# Editing a helical minibinder against an NYN domain-containing protein

Target, an NYN domain-containing protein from Elusimicrobiota: MYVTTKPTIYLIDGLNLVRSFLYEFARTEEEVTADFLDFLSEISQDEHYAMHQYEVIFDGSFRPVGPLYRGGVHISFSEEDSADQIIYERAAYLSQSGSRVIAVTDDRQLQQALKELGVKTFFCRKFYNSLKTFEK

Starting binder, 77 residues: QESLEEIAESFSDSKKKFLLFSIINLYKDIKNLRSYASKLKKASSDEEEKKIIRTIRQIIYFLYFETDKIDGLIEKL

The two are predicted to dock like this:
């Protein structure tokens, strides 16, 4: 039985999210990044989530994080722009085009700007926890 | 009058439904690219031109993203 939720495009601030989970003293940012991207890839292929697209945007220049396409997950880098600027621009375009968009970020200024566009936001930990709760 | 989204929702097979939604998004992006090309031709200032070009880059990015998604969904059929 499939959940009948609207297909949603999630725009995720990758560094924001990864840094929210750097609890482990012995874990590097690179290791946490790999674990998160593997987890998200598995979730995105579950029938409950397969209708969604997950865009993870990392601030800065390209760097190896593994495959850039992982089922319903795509990874990109902001390069010369900030991740916030890219998220805002993509959200504006997608919303104007009639897509359902949710941004995942802890940046309060970006959240306010997105609210003015009518784009819903989640804090990174809330987003992650919602995925873990559904697994149960 | 039945929209493309309503037609997509009528499919019971979730993989086919998701494929059709992705194709609809691709179609929307192509239409938007044409619209923004027209806006670029009519741009009256350097500032307006730069904003339009940035939007065109975002449209092109999503065309690639949707193509990857469509290819992956077809592989699962």
């Amino acid at each position: 039985m499939y959940v009948t939720t609207k297909p949603t495009i999630y725009l995720i601030d990758g560094l924001n999210l990864v840094r929210s989970f750097l609890y482990e003293f012995a874990r590097t940012e690179e290791e946490v990044t790999a674990d998160f991207l593997d987890f998200l890839s598995e979730i995105s292929q579950d029938e409950h989530y397969a209708m969604h697209q997950y865009e993870v945007i990392f601030d800065g220049s390209f760097r190896p994080v593994g495959p850039l396409y992982r089922g319903g997950v795509h990874i990109s880098f902001s390069e010369e722009d900030s991740a916030d600027q890219i998220i805002y621009e993509r959200a504006a375009y997608l919303s104007q085009s009639g897509s359902r968009v949710i941004a995942v970020t802890d940046d309060r200024q970006l959240q306010q700007a997105l609210k003015e566009l009518g784009v819903k936001t989640f804090f990174c930990r809330k987003f992650y926890n919602s995925l873990k709760t559904f697994e149960k | 009058q039945e929209s493309l989204e309503e037609i997509a929702e009528s499919f019971s097979d979730s993989k086919k439904k998701f494929l059709l939604f992705s194709i609809i998004n691709l179609y929307k992006d192509i239409k938007n690219l044409r619209s923004y090309a027209s806006k670029l031709k009519k741009a009256s200032s350097d500032e307006e031109e730069k904003k339009i070009i940035r939007t065109i880059r975002q449209i092109i990015y999503f065309l690639y993203f949707e193509t990857d998604k469509i290819d992956g969904l077809i592989e699962k059929l």

The site spans target helices, strands and loops, and mixes charged, polar and hydrophobic side chains. All structures, and all gains, losses and ties in binding, are computed rather than measured. Each variant is built on and compared with the baseline, the best design so far. The first baseline is the starting binder, which cannot be placed reliably on the target.

## Binder helices 2 and 3

Given F18L + R54Q, the variant is expected to bind less well than the baseline. The edits remove an aromatic ring from binder helix 2 and a positive charge from helix 3. Neither design has a dependable binding mode, so contacts cannot explain the decline.

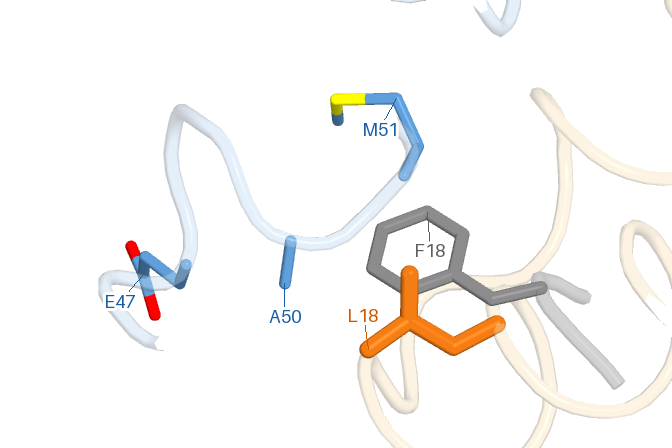
F18L near target E47, A50 and M51, with the old side chain in gray, the new one in orange and target residues in blue. In every panel, a dashed line is a polar contact in that particular model; a bond that most other predictions lack is treated as absent in the text.

If S14L + D68F is made, the binder is predicted to bind about equally well. Both positions turn hydrophobic: binder L14 in helix 2 grazes target E47, and binder F68 in helix 3 rests against target Y69. These contacts bring no clear advantage, and the baseline stays.

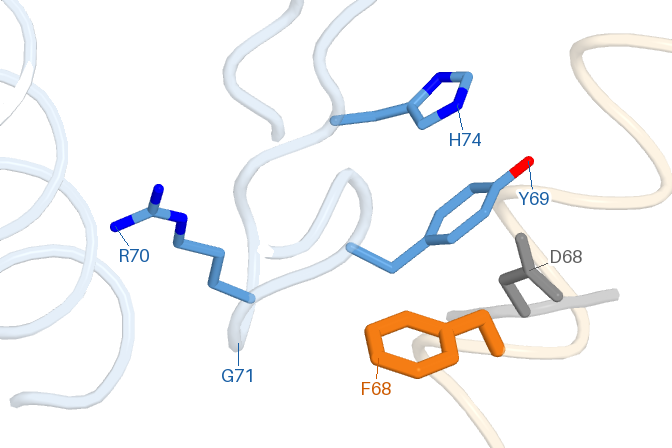
D68F near target Y69, R70, G71 and H74.

The binder bearing K28Y + Q58K + Y61K underperforms the baseline in predicted binding. Helix 2 trades a lysine for a ring, while helix 3 gains two positive charges and loses a ring. Its placement remains uncertain, leaving the cause open.

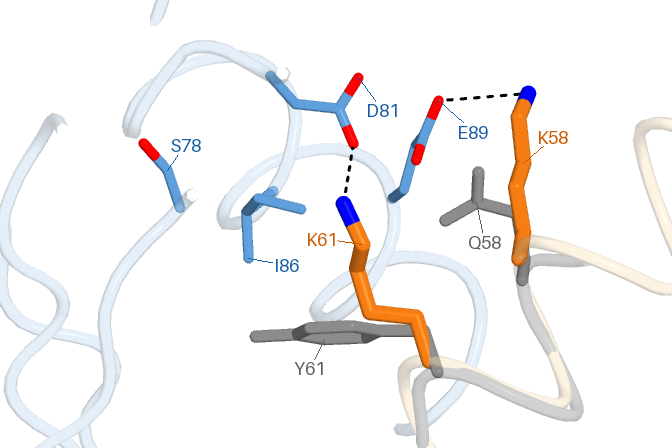
Y61K and Q58K near target S78, D81, I86 and E89, with the old binder laid onto the new pose.

## Binder helix 3 and other sites

Variant R54K + F62E is predicted to lower affinity. Position 54 in binder helix 3 keeps its charge, whereas position 62 turns from aromatic to acidic. No reliable contacts are available to separate the two effects.

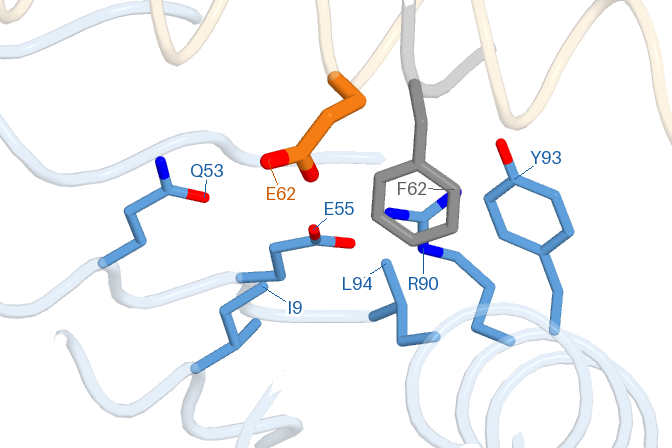
F62E near target Q53, E55, R90, Y93 and L94.

In modelled binding, the F18E + F62D variant is impaired. Two binder phenylalanines become carboxylates, which are costly to bury. Lost hydrophobic surface is a plausible cause, although no settled pose supports it.

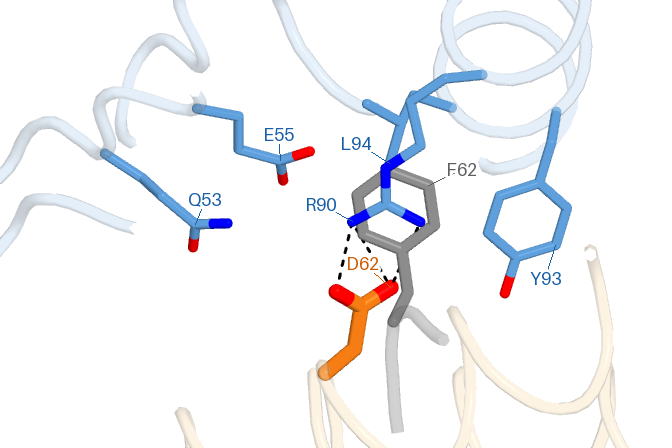
F62D near target Q53, E55, R90, Y93 and L94.

Consider I59L + Y61F + F62W, which tends to worsen computed binding. These helix 3 edits keep the binder's aliphatic and aromatic character while altering shape and removing a hydroxyl. Greasy side chains alone are evidently not enough, and the position on the target stays unresolved.

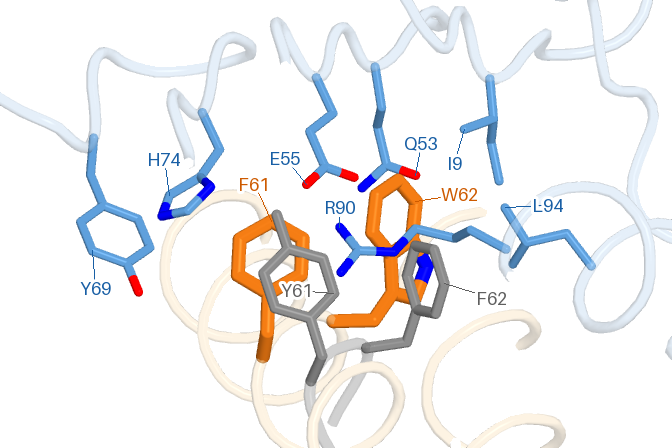
F62W and Y61F near target I9, Q53, E55, H74, R90 and L94.

Given Q58E + Y61R + K69E, the variant is expected to fall short of the baseline. The charges along binder helix 3 are rearranged without yielding a trustworthy pose or an explanation. The starting binder remains the baseline.

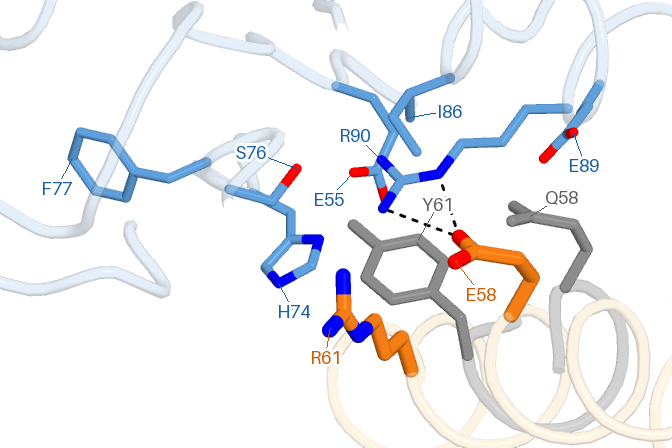
Y61R and Q58E near target E55, H74, I86, E89 and R90.

If D29H + N32D + G72F is made, the binder is predicted to bind far better. A defined pose emerges, in which binder H29 and D32, a turn apart on helix 2, both lie against target Y93 and hydrogen-bond to it. Tyrosine suits such partners because it offers a flat ring and a polar hydroxyl. On helix 3, binder F72 meets target Q45 and G71 from a position that had no side chain. Anchoring at separated points may be what fixes the pose, though no edit can be credited alone. This variant becomes the baseline.

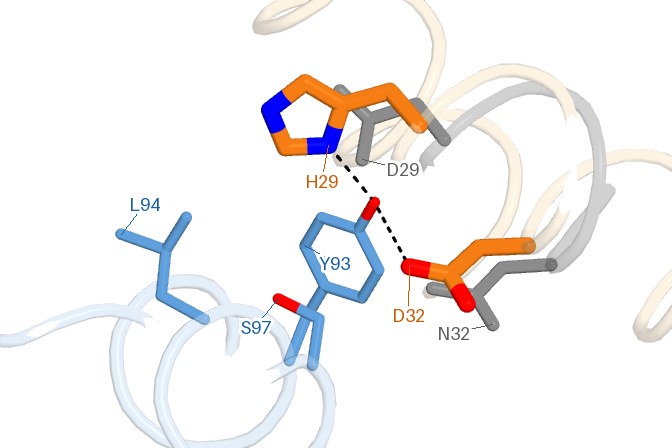
N32D and D29H near target Y93, L94 and S97.

The binder bearing F21W + I59V outperforms the baseline in predicted binding. Binder F21 on helix 2 had no lasting contact, whereas the larger W21 reaches target P7, and proline is a good partner for an aromatic face. Binder V59 keeps the isoleucine's contact with target Y93, which binder Y36 now joins. The added nonpolar contact probably helps, and both edits are carried forward.

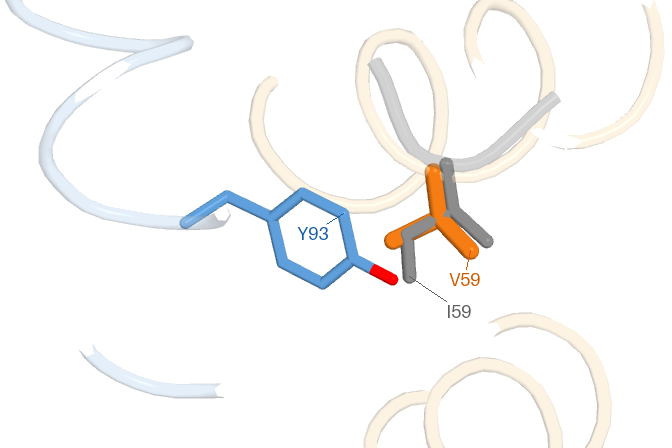
I59V near target Y93.

## Facing the target's strands

Variant S12Y + Y61N + F65H is predicted to enhance affinity. Binder position 12, in helix 1, makes no persistent contact before or after. Binder Y61 lay against target E55 and R90 and hydrogen-bonded to E55, while the smaller N61 bonds to R90. Binder H65 loses the phenylalanine's contact with target Q53, stays against E55 and H74, and supplies a hydrogen bond to E55.

Nearby, binder Q58 gains contact with target Y93, and binder D68 leaves target Y69 for a salt bridge with R70 and a hydrogen bond to the G71 backbone. A better polar match may account for the gain. All three edits enter the baseline.

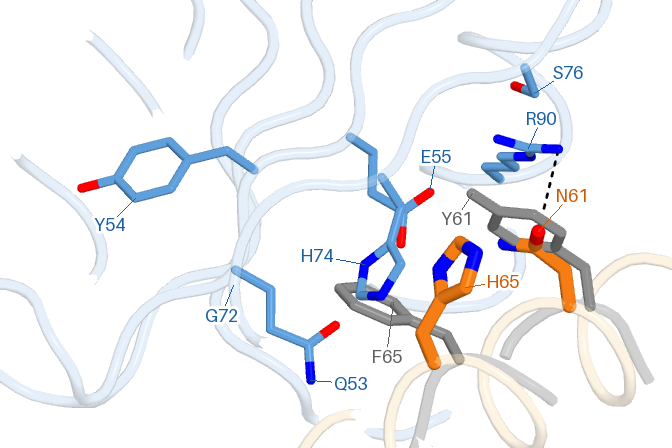
F65H and Y61N near target Q53, E55, H74 and R90.

In modelled binding, the H65F + D68N variant is improved. The restored binder F65 gives up the hydrogen bond to target E55 but spreads across target Q53, Y54, E55, G72, V73 and H74, and binder N61 takes over bonding to E55. Binder N68 leans on target Y69 and loses the aspartate's links to R70, G71 and H74. Binder D71, F72 and E75 also release target R70, while binder K69 gains contact with target G72.

Broad ring contact seems to outweigh the lost salt bridges, so the preceding gain may have owed little to histidine at 65. This variant is the new baseline.

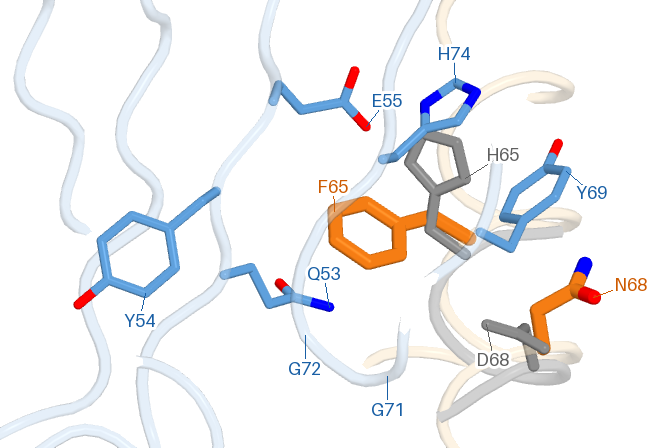
H65F and D68N near target Q53, Y54, E55, Y69, G72 and H74.

## Polar positions at the interface

Consider H29K + D32Q, which is predicted to worsen binding greatly. Binder K29 only brushes target Y93, losing the histidine's close fit and hydrogen bond. Binder Q32 keeps the aspartate's contacts with Y93 and adds a bond to target S97. However, binder Y36 loses target Y93 and Q96, and binder N61 loses its bond to target E55. Long, flexible side chains may hold the tyrosine less firmly than the compact pair, which the baseline retains.

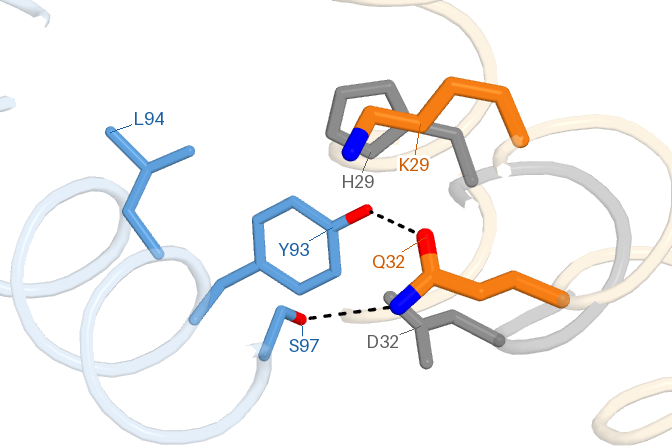
D32Q and H29K near target Y93, L94 and S97.

Given K17I + E66Q, the variant is expected to surpass the baseline. Binder position 17 on helix 2 has no stable contact in either form, and binder Q66 hydrogen-bonds to target Q53 as the glutamate did. Binder D32 gains a bond to target S97 and binder K69 settles against target Q53, while binder F62 loses contact with target E55. A neutral amide may be cheaper to bury than a carboxylate, but the contacts explain little here. Both edits are kept.

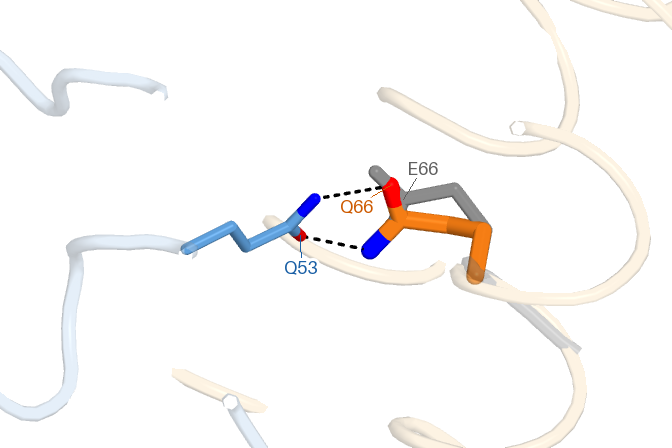
E66Q near target Q53.

## Aromatic positions at the interface

If W21V + F72L is made, the binder is predicted to bind worse. Binder W21 covered target P7 and M51, and V21 holds neither. Binder L72 keeps target G71 but loses Q45. Binder Y64 also slips from target Y69, and binder K69 from target Q53 and G71, although binder F62 regains target E55. The smaller side chains apparently lack the reach of the rings, and the baseline stands.

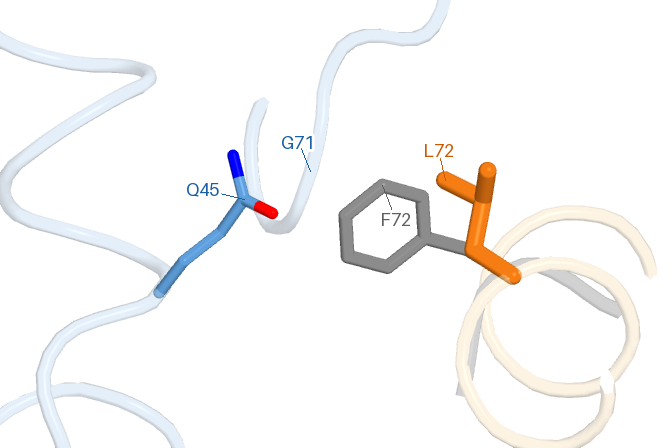
F72L near target Q45 and G71.

The binder bearing V59F + Y64W + F65A performs far below the baseline in predicted binding, and its pose is no longer reliable. In the baseline, binder V59 touches target Y93, binder Y64 touches target Y69, and binder F65 covers the target's strands. Alanine cannot fill that broad footprint, and the two enlarged residues may crowd their partners. Any of these could be responsible.

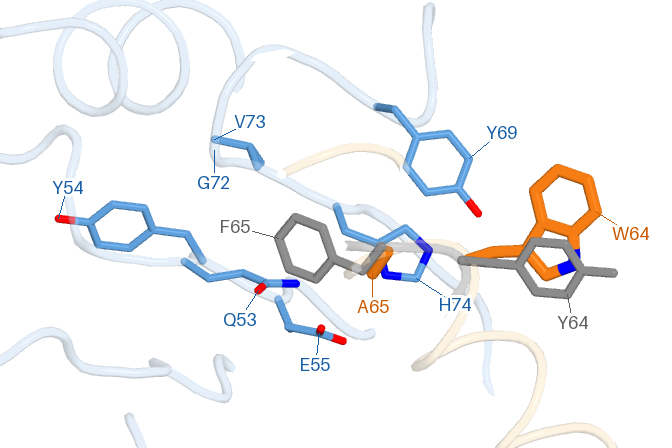
F65A and Y64W near target Q53, Y54, Y69, V73 and H74.

Variant F18H + Y36I + N61L is predicted to lower affinity sharply, again without a dependable pose. In the baseline, binder F18 sits against target E47, A50 and M51, binder Y36 against target Y93, and binder N61 bonds to target E55 and R90. Histidine is more polar than phenylalanine, isoleucine lacks a ring, and leucine's side chain cannot hydrogen-bond, so each edit is a plausible mismatch.

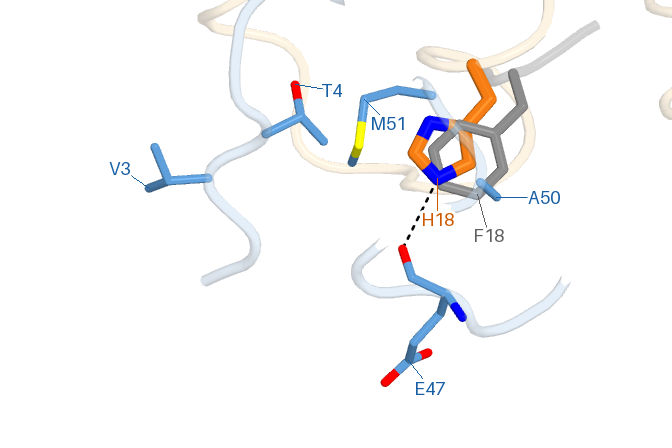
F18H near target E47, A50 and M51.

## The whole interface

The best design is the baseline reached with K17I + E66Q. It carries S12Y + K17I + F21W + D29H + N32D + I59V + Y61N + E66Q + D68N + G72F. It has a confidently modelled interface and is predicted to bind far better than the starting binder.

Final sequence: QESLEEIAESFYDSKKIFLLWSIINLYKHIKDLRSYASKLKKASSDEEEKKIIRTIRQVINFLYFQTNKIDFLIEKL

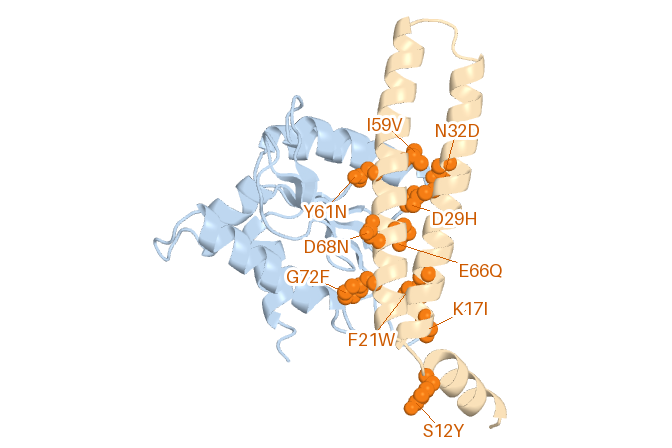
The final complex, with the target in pale blue, the binder in pale orange and side chains that differ from the start as orange spheres.

## What the predictions favor

Since edits always came in groups, preferences at single positions are inferences. At target Y93, the predictions favor enclosure: compact hydrogen-bonding side chains at binder 29 and 32, rings at 36 and 62, and a small aliphatic residue at 59, supported by binder T55 and Q58.

Elsewhere they favor aromatic cover, with binder F18 and W21 over the target patch of P7, A50 and M51, binder F65 across the strands, binder Y64 at target Y69, and binder F72 at target Q45 and G71.

Polar partners complete the interface. Binder R54 forms salt bridges with target D81 and E89, and binder K69 bonds to the backbone of target A50 and H52. Neutral amides suit binder 61, between target E55 and R90, binder 66, at target Q53, and binder 68, at target Y69.

The predictions disfavor acids at binder 18 and 62, long flexible residues at 29 and 32, small replacements for the rings at 21, 65 and 72, and added bulk at 59 and 64. Salt bridges to target R70 appear dispensable.